# Substitutions in a minibinder against a Phaeovulum glutaredoxin domain

The starting design was a 63-residue minibinder with four helices, modelled against a glutaredoxin domain-containing protein from Phaeovulum sp. Every structure and outcome described here was computed, and none was measured in the lab.

Target sequence: MATTKIDIYTRPGCGYCVAAKRLLVQHNLPFKEYDLSIPEHADALHQRAPQARTVPQIFVGALHIGGFDNLNQKLSGRQDKPQ

Starting design: MSKEKMEKLMRLFIKAIKQGIHDNDAFEKMAKKEGFTEKDVKDLYKNMEENPDYFDKFMKENL

Here is the predicted structure of the unmutated complex.
């Protein structure tokens, strides 16, 4: 089974970061969390998305999909598709 | 914070998501309008982190 690497950049005390992680778990989507209080992680986010100013920030492979709203919308579209 | 107050704030968080509110500052302002304090919001976030199964169930039932 091919798996797509998902990276999520977070900060402590971020409710939408927690919600994003729970949403990924609910959809059985494995991810790697990068805490921005660690300078190496902050540097990596800046390189990948120099214009990002909020958390969470989510990547699917090399693709920057955005924050919680972008993740929720993408996943909701998959769940809400009419039969 | 009481269980009832926590659940009310959690329902407010879900409501915010449904309304397209995805900014921590915007949610805090929304919560303050409903009578919740900044500490109440921090307690919510801590509870979400410490009790993820409860939060997951609540999201599933309300989303």
């Amino acid at each position: 089974m091919a798996t797509t690497k998902i990276d999520i950049y977070t900060r402590p005390g971020c409710g939408y970061c927690v919600a994003a992680k729970r949403l990924l778990v609910q959809h059985n989507l494995p991810f790697k969390e990068y805490d921005l209080s660690i300078p190496e992680h902050a540097d990596a986010l800046h390189q990948r998305a120099p214009q990002a100013r909020t958390v969470p920030q989510i990547f699917v492979g090399a693709l920057h999909i955005g924050g919680f709203d972008n993740l929720n919308q993408k996943l909701s579209g998959r769940q809400d598709k009419p039969q | 914070m009481s269980k009832e107050k926590m659940e009310k704030l959690m329902r407010l968080f879900i409501k915010a998501i449904k309304q397209g509110i995805h900014d921590n500052d915007a949610f805090e302002k929304m919560a303050k309008k409903e009578g919740f304090t900044e500490k109440d919001v921090k307690d919510l976030y801590k509870n979400m982190e410490e009790n993820p199964d409860y939060f997951d169930k609540f999201m599933k039932e309300n989303l």

The binder sat over the target loop containing Gly13 and Cys14 and along the helix that follows. Binder Phe13, Ile17, His22 and Phe27 gathered around target Tyr16, which also formed a hydrogen bond with the backbone of binder Ile21. Binder Asn24, Tyr45 and Met48 lay near target Gly15. Farther along, the binder's fourth helix met target Ala19, Arg22, Leu23 and Gln26.

## Round 1: H22Y/M48Y/D56E

Binder His22, in a loop, touched target Tyr16 and Asp69, while Met48 in helix 3 rested on target Gly15 and Val18. Binder Asp56 in helix 4 formed a salt bridge with target Arg22 and a backbone hydrogen bond with target Gln26.

The variant ranked far lower than the start and could not be placed reliably on the target. All three side chains grew, so crowding is plausible, but no single substitution can be blamed.

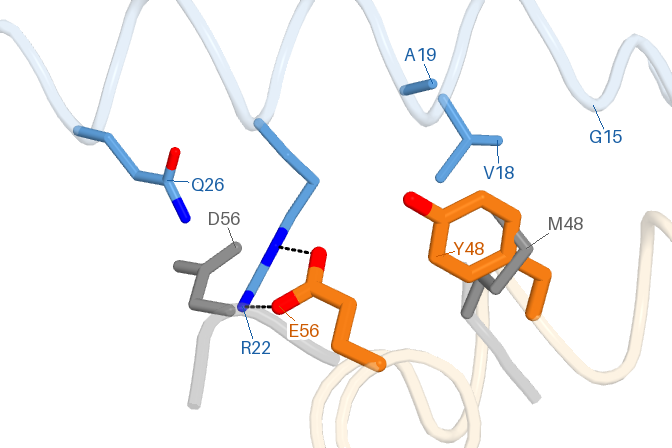
M48Y and D56E beside target Gly15, Val18, Ala19, Arg22 and Gln26, with old side chains gray, new ones orange and target residues blue. Here and below, any dashes link polar atoms that lie close in one sampled model; the text counts only contacts that most of the models share.

## Round 2: D23F/Y45L/F55W

The binder's loop residue Asp23 grazed target Tyr16. Its Tyr45 in helix 3 covered target Gly13 and Gly15, and its Phe55 in helix 4 lay against target Ala19 and Arg22.

Together these substitutions were expected to hurt badly. The prediction gave no dependable arrangement of the two proteins, which left the effects of the individual changes unresolved.

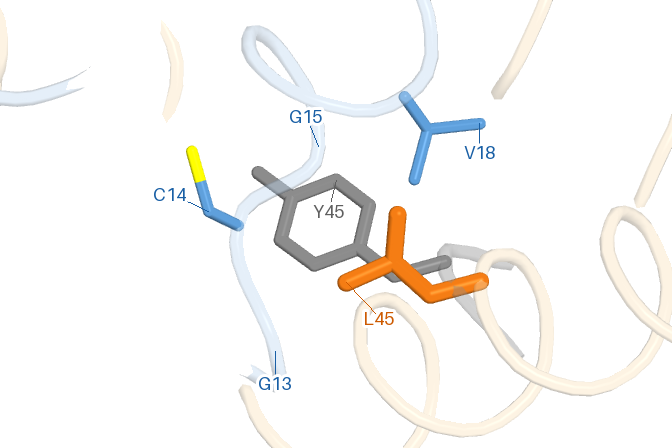
Y45L, overlaid on the earlier design's pose, near target Gly13, Cys14, Gly15 and Val18.

## Round 3: I21V/F27H/M59F

Two of these binder residues met target Tyr16: Ile21 through its loop backbone and Phe27 by packing from helix 2. The third, Met59 in helix 4, touched target Leu23.

This combination ranked far below the start, with no trustworthy binding mode. A more polar ring at position 27 may have disturbed the cluster around target Tyr16, though either of the other substitutions could have been responsible.

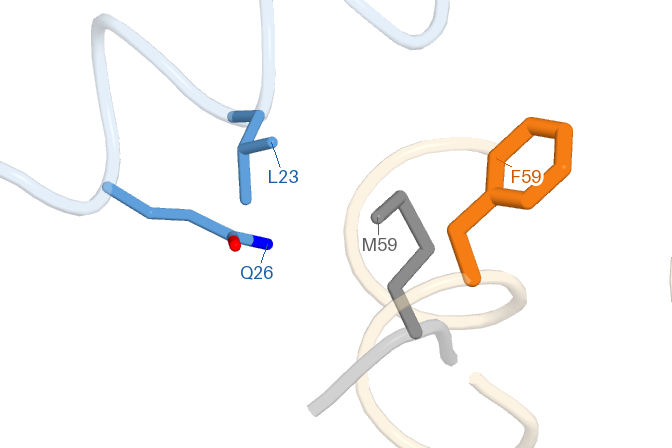
M59F with target Leu23 and Gln26.

## Round 4: D23Y

Binder Asp23, which only brushed target Tyr16 from its loop, became tyrosine. The ranking hardly moved, and the start remained the running best.

The new ring made glancing contact with target Tyr16 and Thr54. Binder Met59 reached target Arg22, while binder Asn24 lost its hydrogen bond to the target Gly15 backbone. The tyrosine apparently buried too little surface to add much.

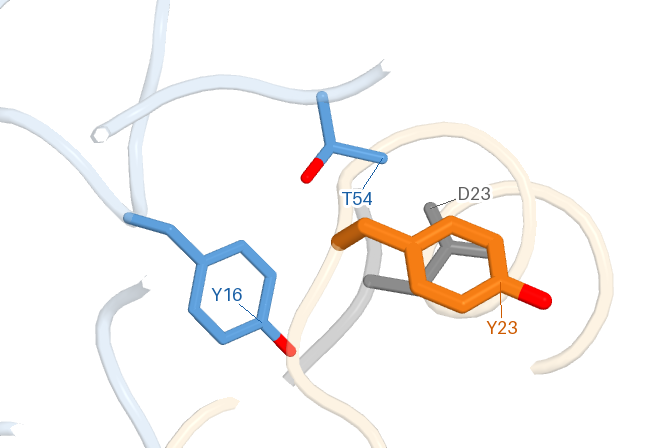
D23Y next to target Tyr16 and Thr54.

## Round 5: Y45P

Proline replaced binder Tyr45, the helix 3 residue lying over target Gly13 and Gly15. The result ranked about level with the start and was not kept.

Pro45 touched both glycines and target Cys14, while binder Pro52 lost contact with target Arg22. Proline often strains a helix, but its compact nonpolar ring may have covered this exposed stretch of target backbone adequately.

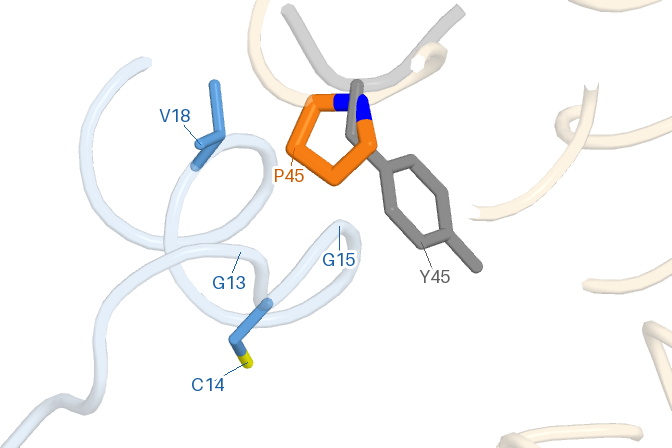
Y45P with target Gly13, Cys14, Gly15 and Val18.

## Round 6: F27V/E49R/P52K

Binder Phe27 leaned on target Tyr16, binder Glu49 in helix 3 on target Val18, and binder Pro52 in helix 4 on target Arg22. Replacing all three was expected to hurt severely.

No convincing complex emerged. Two new positive charges in the neighbourhood of target Arg22 could have been repulsive, but that cannot be separated from the loss of the aromatic ring at binder position 27.

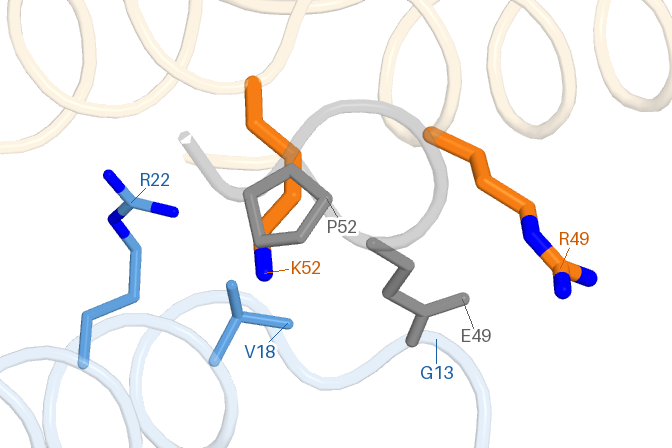
P52K and E49R near target Gly13, Val18 and Arg22.

## Round 7: D56I

Binder Asp56, the salt-bridge partner of target Arg22 and a neighbour of target Gln26, was changed to isoleucine. This one substitution ranked far lower than the start.

The binder's placement became uncertain. Isoleucine cannot pair with arginine's charge, so loss of the salt bridge is the likeliest explanation, although its branched shape may also have fitted poorly.

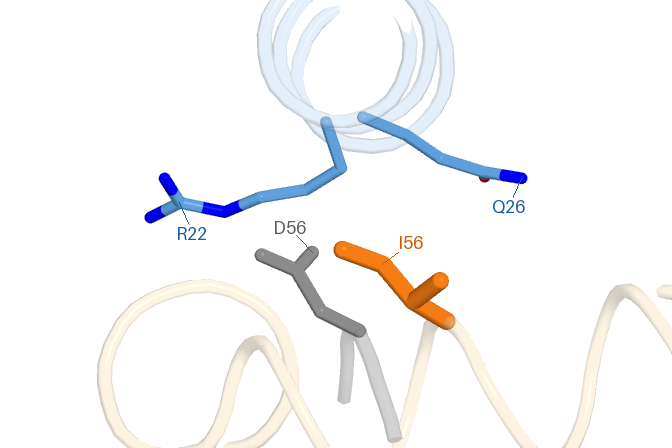
D56I beside target Arg22 and Gln26.

## Round 8: F55Y

This substitution added a hydroxyl to binder Phe55, which rested on target Ala19 and Arg22. It ranked higher, and the variant became the running best.

Tyr55 kept the same partners, and the differences appeared elsewhere. Binder His22 gained contact with target Phe68 and a hydrogen bond to target Asp69, and binder Glu49 gained one to the target Gly13 backbone. The hydrogen bonds from binder Asn24 to target Gly15 and from binder Asp56 to target Gln26 disappeared. The benefit may have come from a small resettling of this particular design, since the hydroxyl had no evident partner on the target.

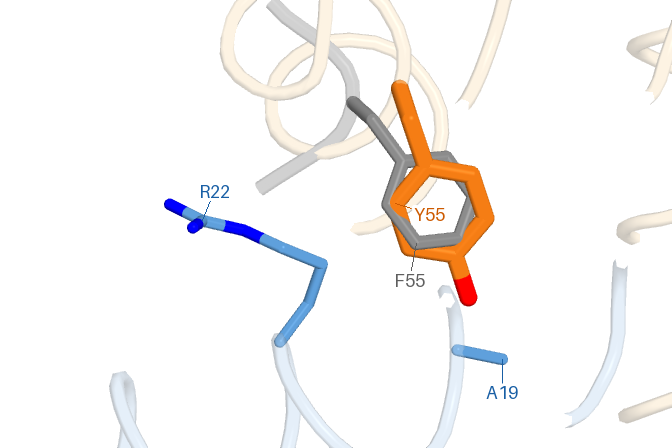
F55Y against target Ala19 and Arg22.

## Round 9: K46R

Binder Lys46 in helix 3, which had no consistent contact with the target, became arginine. The change was expected to make little difference and was dropped.

Arg46 also stayed clear of the target, and it preserved the charge. The hydrogen bond between binder His22 and target Asp69 was lost without an evident cost.

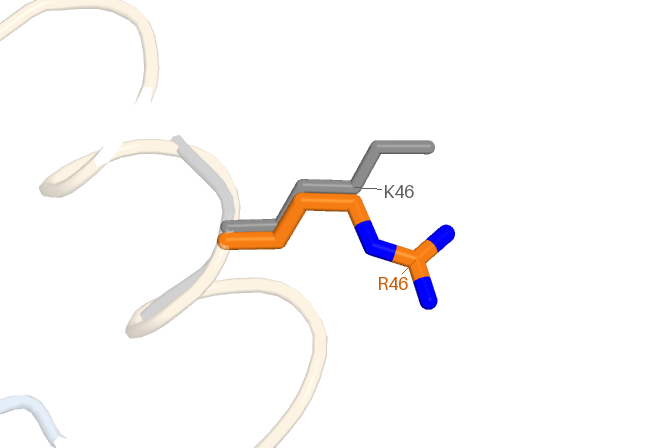
K46R, with no target residue close enough to be drawn.

## Round 10: F13L

Leucine took the place of binder Phe13, which reached from helix 1 to target Tyr16 and Ala19. The variant fell far below the running best.

Its position on the target could not be established. Because leucine is also hydrophobic, the result suggests that this spot depended on the size or flat face of the phenyl ring.

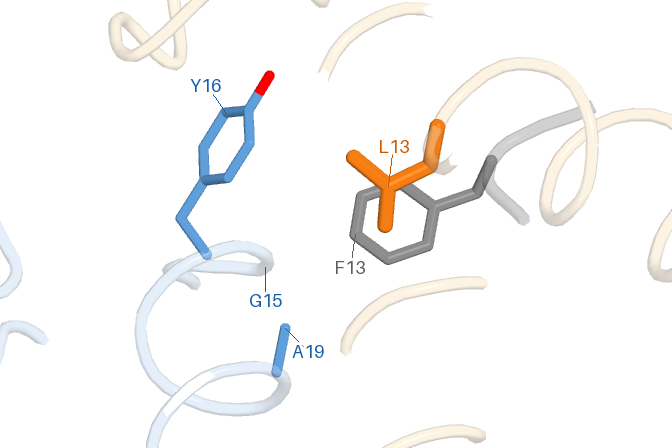
F13L with target Gly15, Tyr16 and Ala19.

## Round 11: Y45F

Here binder Tyr45, still over target Gly13 and Gly15, lost its hydroxyl. That was expected to hurt, so the running best stood.

Phe45 touched target Gly15 but no longer Gly13. Binder Asn24 and Asp56 picked up packing against target Tyr16 and Arg22, respectively. Reduced coverage of the target loop may explain the drop. A strict need for the hydroxyl seems unlikely, because proline had been tolerated here.

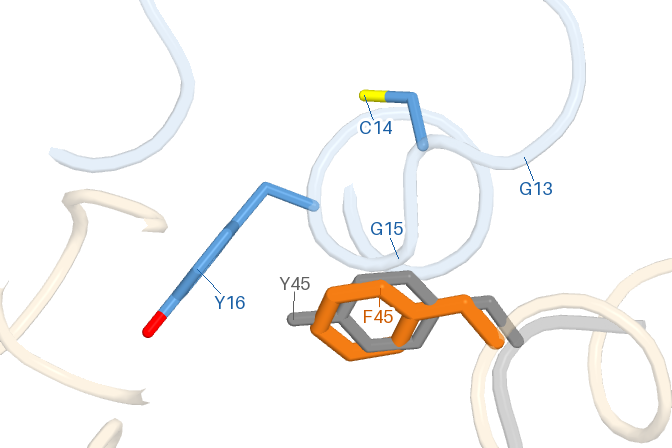
Y45F near target Gly13, Cys14, Gly15 and Tyr16.

## Round 12: I17F

Binder Ile17 in helix 1, which contacted target Phe68 in the running best, was enlarged to phenylalanine. The design ranked lower and was set aside.

Phe17 reached both Tyr16 and Phe68 on the target, but binder Phe13 came away from target Ala19. The larger ring may have gained its contact by displacing a useful neighbour one helical turn away.

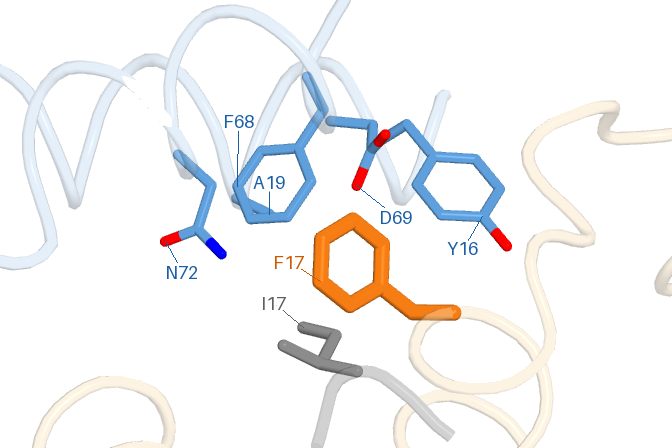
I17F among target Tyr16, Ala19, Phe68, Asp69 and Asn72.

## Round 13: H22S/N24D/Y45F

Binder His22 lay against target Phe68 and Asp69, hydrogen bonding to the latter. Binder Asn24 in helix 2 only skimmed target Tyr16, and binder Tyr45 covered target Gly13 and Gly15. The triple substitution ranked higher and was carried forward along with F55Y.

Ser22 kept the hydrogen bond to target Asp69, and Phe45 covered both glycines. Asp24 settled against target Cys14 and formed hydrogen bonds with the backbone of target Gly15 and Tyr16. Those two residues begin a helix, where free backbone NH groups and a partial positive charge suit a carboxylate. This is an attractive explanation, especially as Y45F alone had ranked lower, but N24D was never tested by itself.

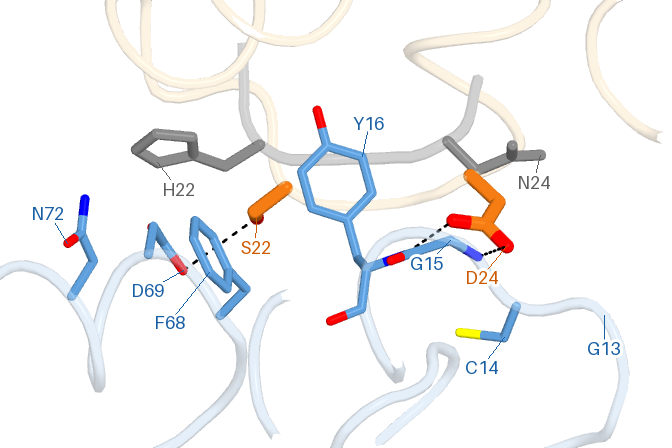
H22S and N24D with target Gly13, Cys14, Gly15, Tyr16, Phe68, Asp69 and Asn72.

## Round 14: Y55M

Binder Tyr55, on target Ala19 and Arg22, was exchanged for methionine. The variant ranked roughly even with the new running best, so tyrosine stayed.

Met55 held the same contacts, while binder Phe13 added target Gly15 and binder Met59 added target Arg22. A flexible nonpolar chain seemed able to cover this patch about as well as a ring.

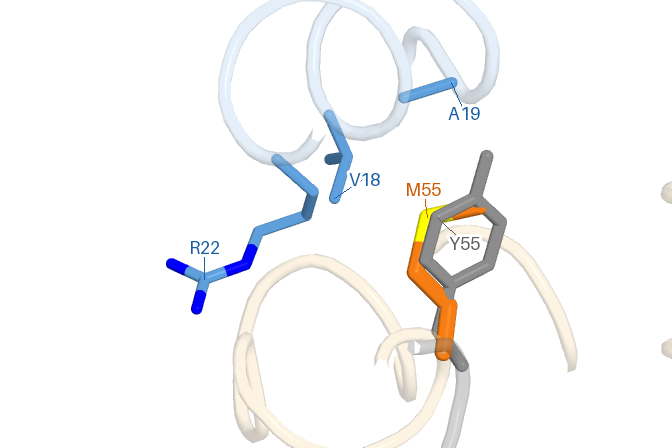
Y55M beside target Val18, Ala19 and Arg22.

## Round 15: Y55F

This round restored the original phenylalanine at binder position 55, where tyrosine met target Ala19 and Arg22. It was expected neither to help nor to hurt, and was not adopted.

Phe55 touched the same pair. The advantage of tyrosine in round 8 therefore seems to have depended on the surrounding design, and it was no longer apparent after the round 13 substitutions.

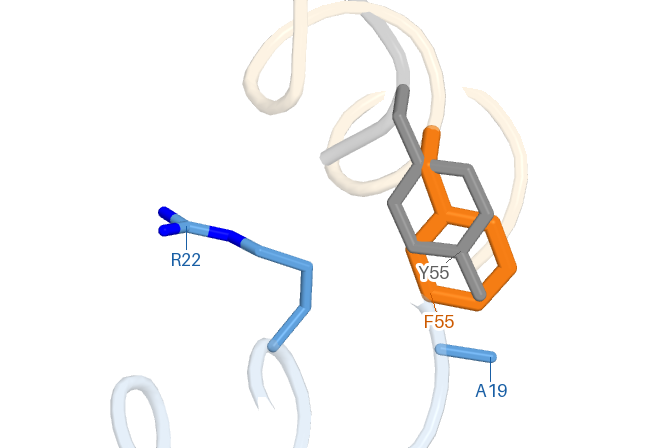
Y55F with target Ala19 and Arg22.

## Round 16: K60R

Binder Lys60 in helix 4 had no lasting contact with the target and was replaced by arginine. The substitution was expected to help, and it joined the running best.

Arg60 did not engage the target either, so the contacts do not explain the gain.

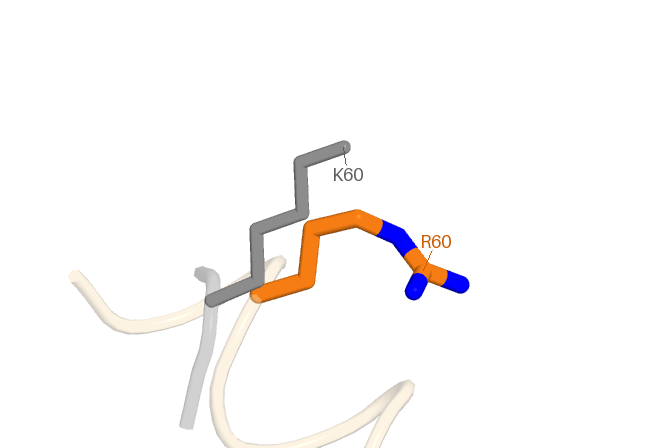
K60R, with no target residue near enough to show.

## Round 17: D23H/E34N/F36Y

By now binder Asp23 rested on target Thr54. Binder Glu34 in helix 2 and Phe36 in the following loop had no regular target partners. Changing all three left the ranking essentially where it was, and none was retained.

His23 still met target Thr54, and the other two stayed off the interface. Binder Ser22 lost a contact with target Phe68. In this combination, position 23 apparently did not need a negative charge.

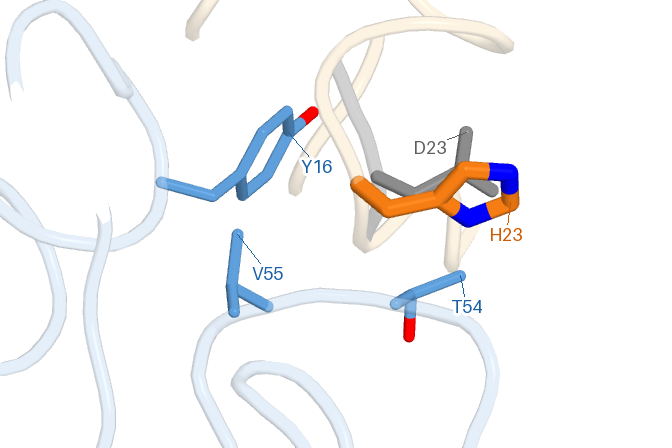
D23H near target Tyr16, Thr54 and Val55.

## Round 18: D23Y

Tyrosine was again put in place of binder Asp23, this time with the aspartate lying against target Thr54. The variant ranked far lower than the running best.

No reliable complex was predicted, although the same substitution had been neutral in round 4. The binder loop may now have sat closer to the target, leaving room for histidine but not for the longer tyrosine.

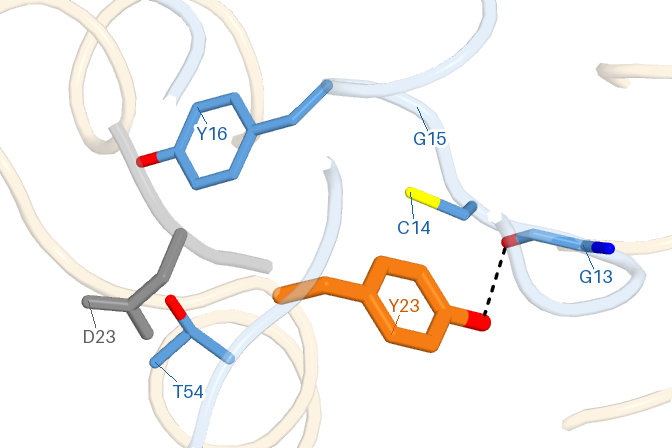
D23Y with target Gly13, Cys14, Gly15, Tyr16 and Thr54.

## The final design: H22S/N24D/Y45F/F55Y/K60R

The best design overall was the one from round 16. It ranked far higher than the start, and its interface was predicted with confidence.

Final design: MSKEKMEKLMRLFIKAIKQGISDDDAFEKMAKKEGFTEKDVKDLFKNMEENPDYYDKFMRENL

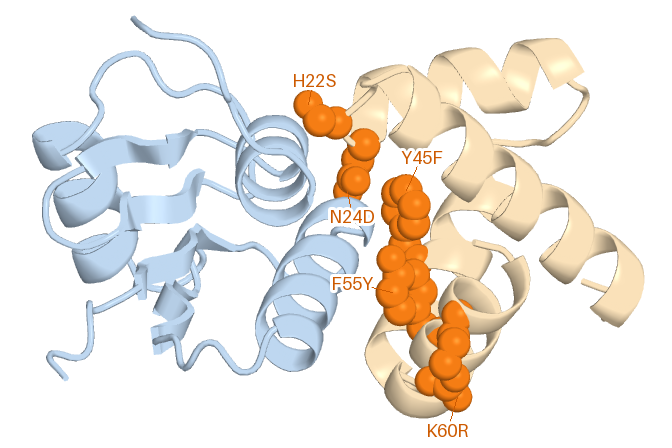
The whole final complex, with the target pale blue, the binder pale orange and side chains that differ from the start as orange spheres.

## What this target wants from a binder

The predictions favored hydrophobic packing around target Tyr16, Ala19 and Phe68, supplied by binder Phe13 and Ile17, together with a backbone hydrogen bond from binder Ile21 to target Tyr16. They also favored a set of substitutions that placed binder Asp24 at the exposed backbone of target Gly15 and Tyr16, a small polar Ser22 beside target Asp69, and Phe45 over target Gly15. That set is best kept together, since its benefit was seen only as a group. Binder Met48 and Glu49 covered target Val18, with the glutamate also bonding to the target Gly13 backbone, though neither was varied alone.

At target Arg22, the preferred arrangement was a salt bridge from binder Asp56, flanked by binder Pro52 and a large, mostly nonpolar residue at position 55. Tyrosine, phenylalanine and methionine ranked alike there in the later background. Binder Arg60 was favored for reasons the interface did not reveal.

The predictions argued against shrinking binder Phe13 to leucine, enlarging Ile17 to phenylalanine, trading Asp56 for a hydrophobic residue such as isoleucine, or putting tyrosine at position 23 once that loop lay against target Thr54. The same exchanges at binder positions 23, 45 and 55 fared differently in different backgrounds, so a substitution is worth reassessing whenever the rest of the design changes.